Interviewer: The target is a peptidase inhibitor family I36 protein from Streptomyces.

Target sequence: MPKNNSTAMRALVVAGATALSTLALGVSGASASSHTCTYDNACLYENAELEGMYLDSNSSLAMWSLSRYAGQPDTYGKSPYMGDGVKTNASSLDNWDIDSVIGVFYNSSYRGPCFTVGAYKRAMNFKSVTLSGGGGVANDRMNSHQFNNAC

Starting minibinder sequence: SKKEKMEELKKVMKALVEKARDAADKNDGKKLKAVIKTLKKLLEQYEAVDAEEDEEEESEEDKKERKSQKRFLKAVIKIEEKKLAEIEKKQ

The predicted pose of the binder on its target:
Amino acid sequence: MPKNNSTAMRALVVAGATALSTLALGVSGASASSHTCTYDNACLYENAELEGMYLDSNSSLAMWSLSRYAGQPDTYGKSPYMGDGVKTNASSLDNWDIDSVIGVFYNSSYRGPCFTVGAYKRAMNFKSVTLSGGGGVANDRMNSHQFNNAC
Amino acid sequence: SKKEKMEELKKVMKALVEKARDAADKNDGKKLKAVIKTLKKLLEQYEAVDAEEDEEEESEEDKKERKSQKRFLKAVIKIEEKKLAEIEKKQ
Repeated sequence: MPKNNSTAMRALVVAGATALSTLALGVSGASASSHTCTYDNACLYENAELEGMYLDSNSSLAMWSLSRYAGQPDTYGKSPYMGDGVKTNASSLDNWDIDSVIGVFYNSSYRGPCFTVGAYKRAMNFKSVTLSGGGGVANDRMNSHQFNNAC
Repeated sequence: SKKEKMEELKKVMKALVEKARDAADKNDGKKLKAVIKTLKKLLEQYEAVDAEEDEEEESEEDKKERKSQKRFLKAVIKIEEKKLAEIEKKQ
């Protein structure tokens, strides 16, 4: 429990704009994500529970397998591709778009078995997601996403 | 500068939004109410930056970005207030 949570919230209110960012960092830790998503974007994560390497995407992405993760945990050299050339490995998605659903698709170019992540909703573990059309579970298999295209 | 202020406010907004979503997921009405109050104060800071005189260094793209951040923040506040009302109705 952040023992200073209420104090940090009050300090944010009282201390003015310059002190706000310092105190907000002090109240973090309620969320376990590896990256705080950008408003209106879709954030894809290597691991379940919004953990691991990530891609913070401001648009539909027609082929995850040709994309690289950004913002590695501090031990990697180059950002790896979102897959090994045979399959992709994203395992969770956080939709920070408050107006748009996201269709997540097995094939590139928004095709094939799919699932939907609602506006401002999250898919915390693709292993828990069953794809349309008898496509099985989503884990390690998805290759595109499109805003405003519900599955 | 306005740009520097906006980058600082954006970091604070992202942290507070995460905190609000966590409180909402846990149905912690007391904490959610407190975070909503802070989000509203943050919105006042965005409005204060808007009221400052235009700076030669601020591009039209930066102005659009600030307006988008403000719109997002307003929408999040409404979403979380609806969730808070649901939590309080059950209590």

Designer: All structures and outcomes here are computed rather than measured, so every effect on binding is a prediction.

Interviewer: What does the binder edit K41E do?

Designer: It ranks about the same. This helix 2 position has no lasting contact with the target with either charge, so we keep the starting design.

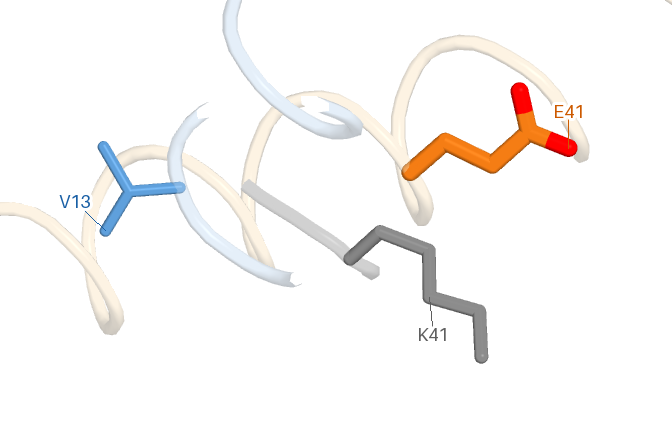
K41E near target V13, with the old side chain gray, the new one orange and target residues blue. Each close-up shows one of several predicted models, with close polar atoms joined by dashes; the discussion ignores those that don't recur across predictions.

Interviewer: And E8L, in helix 1?

Designer: The calculation is indifferent. Glutamate grazes target L20 and S21, whereas leucine rests against L20, and binder V12 picks up target L23. The extra hydrophobic contact brings no predicted gain, so the edit is dropped.

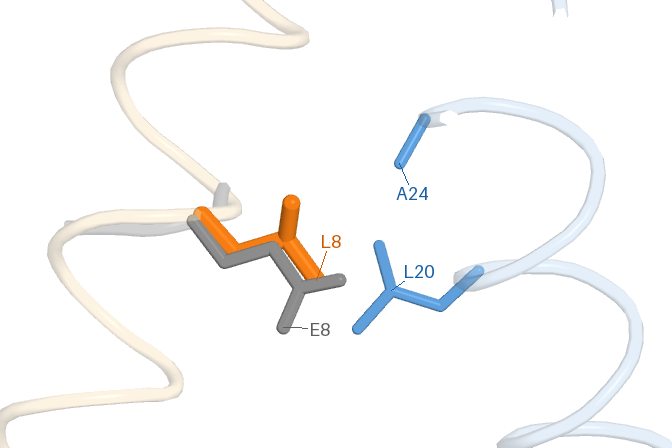
E8L with target L20 and A24, the old binder overlaid on the new pose.

Interviewer: What about Q45R, in helix 2?

Designer: The ranking holds steady. Glutamine only brushes target A17 and L20, and arginine only brushes G16. Q45 stays.

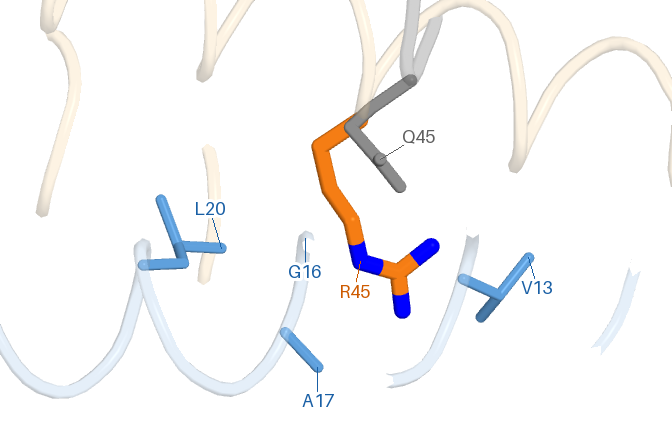
Q45R with target V13, G16, A17 and L20.

Interviewer: How does K31H fare?

Designer: It ranks about level and is left out. Neither side chain at this helix 2 position makes a steady contact with the target.

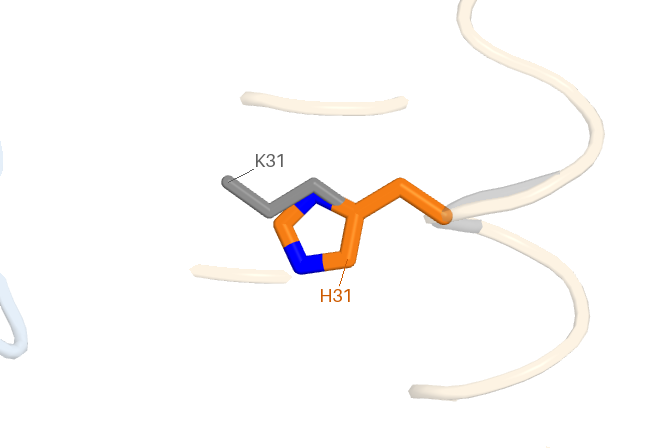
K31H, the old binder overlaid on the new pose, with no target residue near enough to draw.

Interviewer: What happens with E18K and F72W together?

Designer: This mutant ranks better and becomes the best design so far. In helix 1, E18 hardly reaches target W96, while lysine hydrogen-bonds to target S34 and lies against T36. In helix 3, tryptophan keeps phenylalanine's contacts with target Y39, W96 and I98 and adds a hydrogen bond to the W96 backbone, which phenylalanine's ring cannot donate. The pose also shifts, and neither edit can be credited alone.

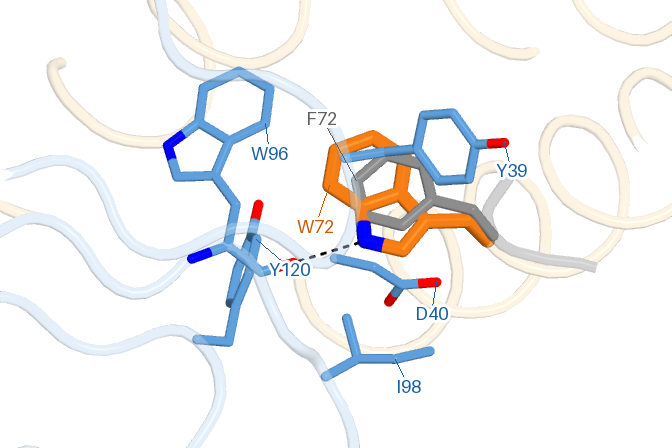
F72W with target Y39, D40, W96, I98 and Y120.

Interviewer: On that design, what does R21K do in helix 1?

Designer: It is favored by the calculation and carried forward. Arginine makes a salt bridge with target D94, hydrogen-bonds to the Y120 backbone and lies against Y120 and R122, despite R122's like charge. Lysine retains all this, adding contact with target W96 and hydrogen bonds involving the backbone at N95 and R122. Its smaller tip may fit this site more closely. The pose shifts, parting binder K19 from target V27 and binder T38 from target L23.

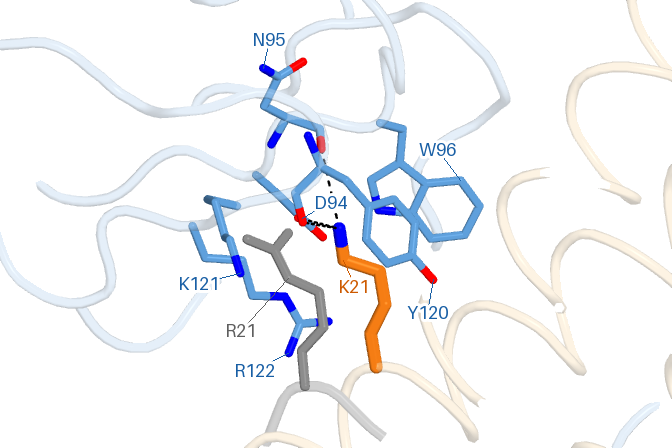
R21K with target D94, N95, W96, Y120, K121 and R122.

Interviewer: And K14R, on the same helix?

Designer: It ranks much the same as the best design so far. Lysine leans on target T36 and T38, while arginine, in a shifted pose, hydrogen-bonds to the backbone of T36 and C37. The exchange appears even, and we don't keep it.

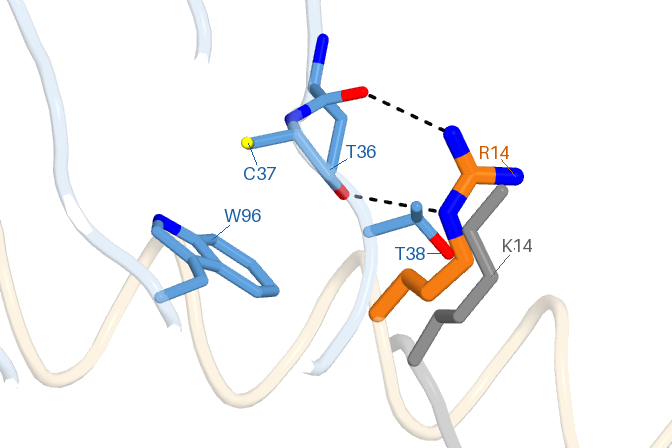
K14R with target T36, C37, T38 and W96.

Interviewer: What comes of D22E?

Designer: It ranks far worse. Aspartate, in helix 1, forms a salt bridge with target R122, which glutamate scarcely touches. The charge is identical, so the extra methylene probably carries the carboxylate out of position. D22 stays.

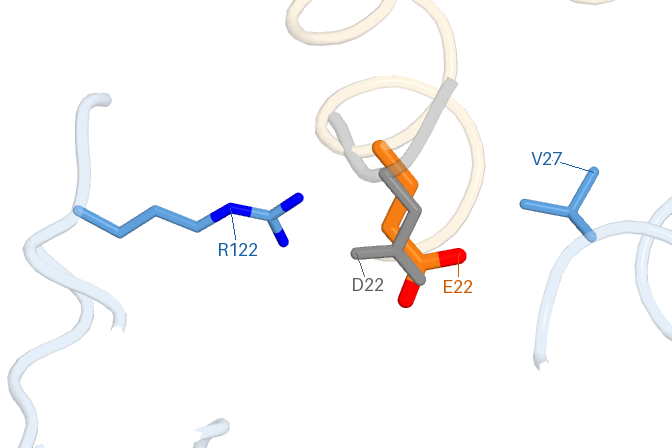
D22E with target V27 and R122.

Interviewer: And K19D, also in helix 1?

Designer: The calculation strongly disfavors it, so K19 remains. Lysine only skims target A24 at this stage, yet with aspartate the binder has no reliably predicted placement. That faint contact doesn't explain so large a drop.

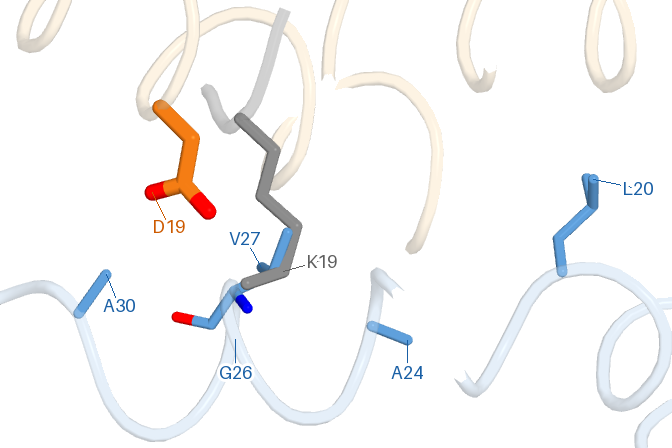
K19D with target L20, A24, G26, V27 and A30.

Interviewer: What does K14Q give?

Designer: This mutant ranks far better and is now the best design so far. Lysine lies against target T36 and T38, whereas glutamine sits against T38 and W96 and hydrogen-bonds to the Y39 backbone. As the pose shifts, binder K10 and M13 reach target Y39, and binder L16 reaches V27. A shorter, neutral amide may let helix 1 settle in a way that neither lysine nor arginine allows.

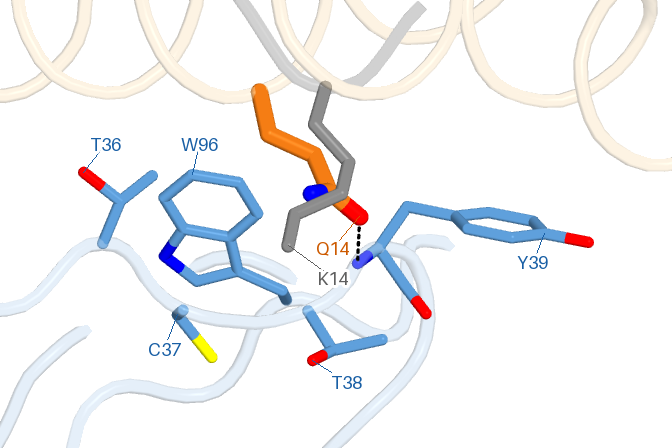
K14Q with target T36, C37, T38, Y39 and W96.

Interviewer: How about A15I next door?

Designer: There is no real change in rank. Alanine rests on target V27, while the bulkier isoleucine just grazes A24 and T36, and binder L16 loses V27. Those contacts seem dispensable, but alanine stays.

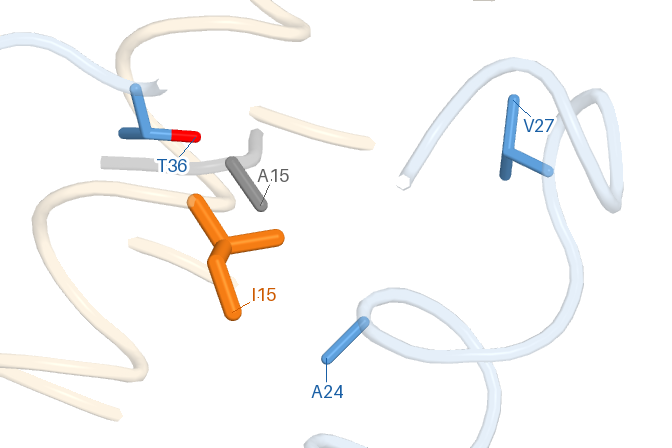
A15I with target A24, V27 and T36.

Interviewer: And Q45A?

Designer: The calculation has no preference, so glutamine is retained. It now lies against target L20, and alanine gives that up, while binder K18 gains a hydrogen bond to the backbone of target H35. The L20 contact appears to matter little.

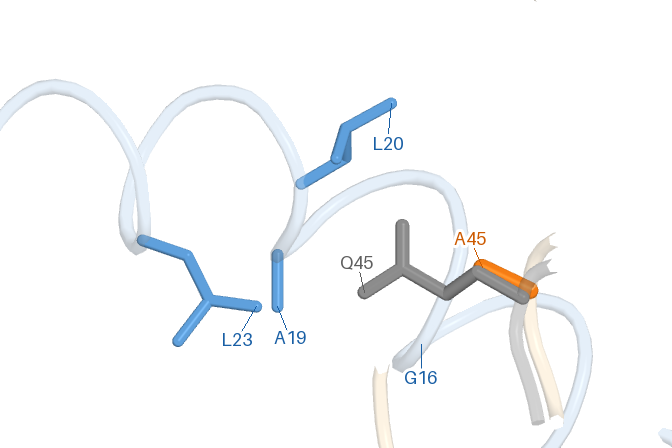
Q45A with target G16, A19, L20 and L23.

Interviewer: What does K10Y do in helix 1?

Designer: It ranks far worse and is discarded. Lysine lies along target Y39, which tyrosine hardly meets. Binder S68 gains packing against Y39, but binder M13 loses it, and Q14 loses both target T38 and its hydrogen bond to the Y39 backbone. The bulky ring may unsettle the arrangement around Q14.

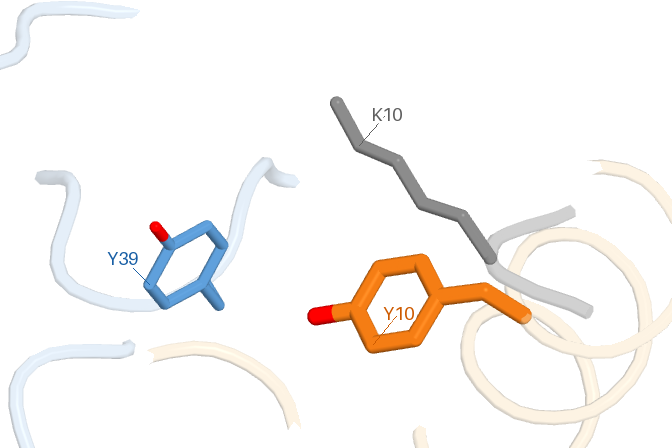
K10Y with target Y39, the old binder overlaid on the new pose.

Interviewer: And D25R combined with Q45W?

Designer: The pair is disfavored by the calculation, and neither is kept. In helix 1, D25 forms a salt bridge with target R122, whereas arginine pairs with target E49 and contacts M124. Tryptophan extends Q45's contact with target L20 to L12, A15 and G16, while binder L16 loses V27. Putting a positive charge in place of R122's partner is a plausible cause, but the edits aren't separated.

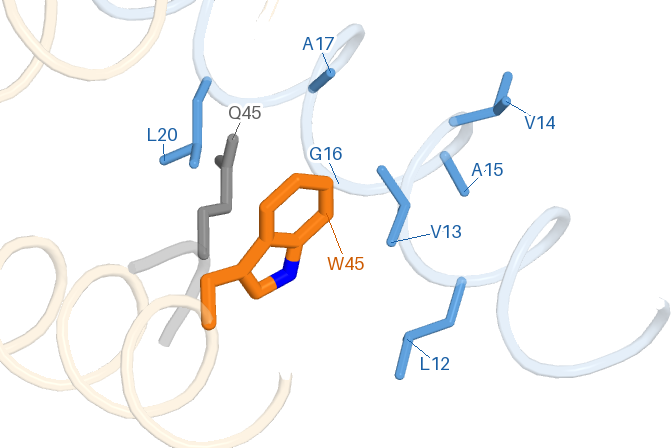
Q45W with target L12, V13, V14, A15, G16, A17 and L20.

Interviewer: What about K10T?

Designer: It ranks about even with the best design so far, which stands. Threonine gives up lysine's contact with target Y39. Binder K19 also loses the contact and backbone hydrogen bond it now makes with target V27, and binder S68 loses its hydrogen bond to Y39. This suggests tyrosine's penalty comes from disturbing its neighbors more than from removing lysine.

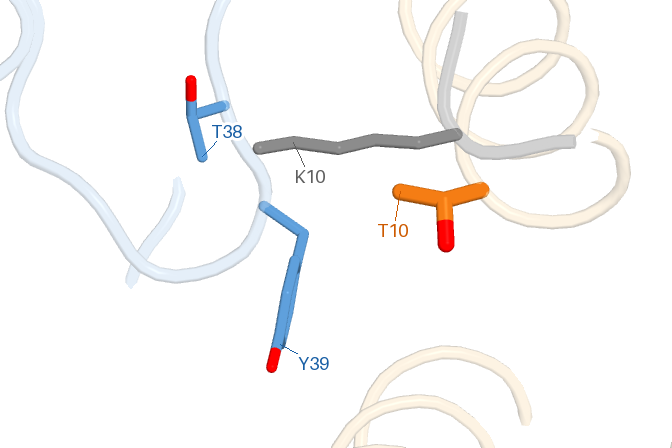
K10T with target T38 and Y39.

Interviewer: How do K18W and I79S fare together?

Designer: That mutant ranks worse, so both are dropped. K18 hydrogen-bonds to target S31 and runs along S33, H35, T36 and W96, of which tryptophan keeps only T36 and W96. In helix 3, I79 covers target I98 and Y120, while the small, polar serine reaches only Y120. Binder D22 also loses its salt bridge to R122, K19 its hydrogen bond to V27, and binder T38 its contact with L23. Either edit could be responsible.

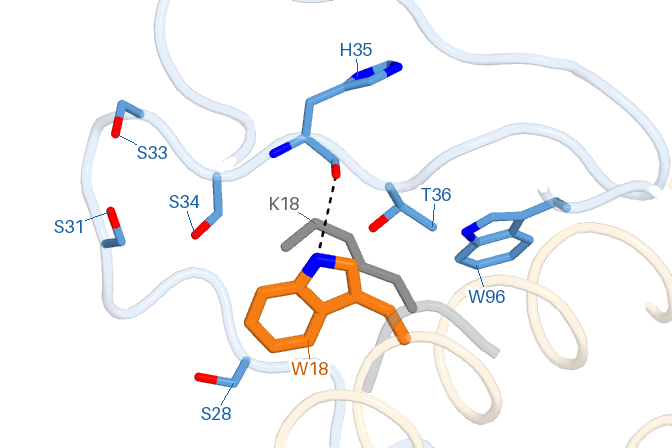
K18W with target S28, S31, S33, S34, H35, T36 and W96.

Interviewer: And L9Q, in helix 1?

Designer: Its rank is essentially unchanged, and leucine stays. Leucine rests on target L20, while glutamine finds no stable partner. The pose shifts, and binder L16 and K19 let go of target V27, again hinting that this target helix contributes little.

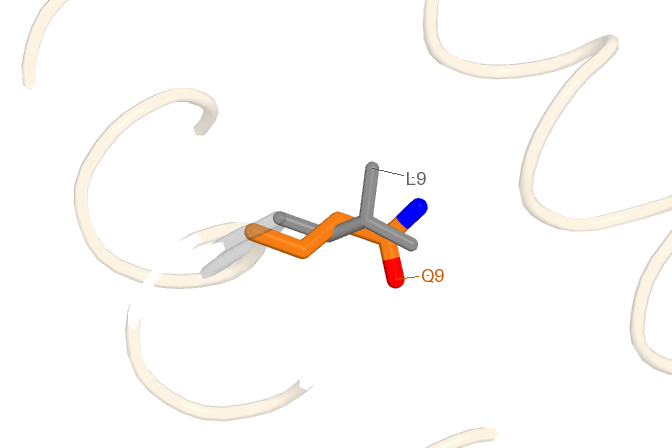
L9Q, the old binder overlaid on the new pose, with no target residue near enough to draw.

Interviewer: Which design is best overall?

Designer: The one carrying K14Q, E18K, R21K and F72W. It ranks far better than the start, with a confidently predicted interface.

Final sequence: SKKEKMEELKKVMQALVKKAKDAADKNDGKKLKAVIKTLKKLLEQYEAVDAEEDEEEESEEDKKERKSQKRWLKAVIKIEEKKLAEIEKKQ

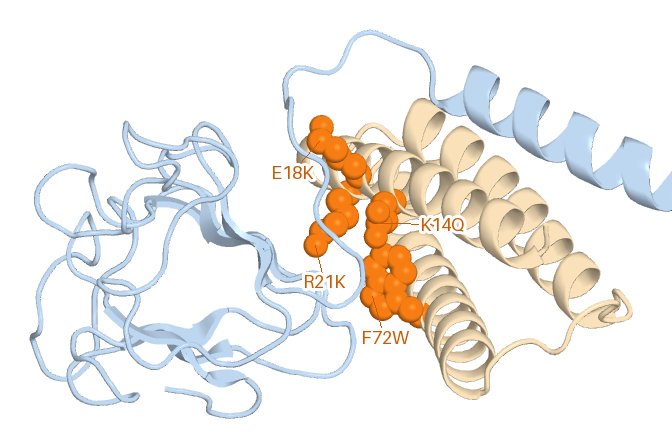
The final complex, target pale blue and binder pale orange, with side chains that differ from the start as orange spheres.

Interviewer: So what does this target want from a binder?

Designer: The predictions favor helices 1 and 3 gathered around target Y39, W96, I98, Y120 and R122. On helix 1, they favor glutamine at 14 to reach the Y39 backbone, lysine at 21 to pair with D94 and nearby backbone, and the short aspartate at 22 facing R122. Aspartate at 25 also pairs with R122, though it is never changed alone.

Lysine at 18, along the target's S31 to T36 loop, and tryptophan at 72, against Y39, W96 and I98, are favored as a pair. Binder A75, V76 and I79 cover target I98 and Y120 with hydrophobic side chains, and binder R71 pairs with D99, though their individual worth is untested.

The predictions argue strongly against glutamate at 22, aspartate at 19 and tyrosine at 10, and also against D25R with Q45W and K18W with I79S. Adding or removing contact around target L20 makes little predicted difference by itself, so more contact alone does not make a better design.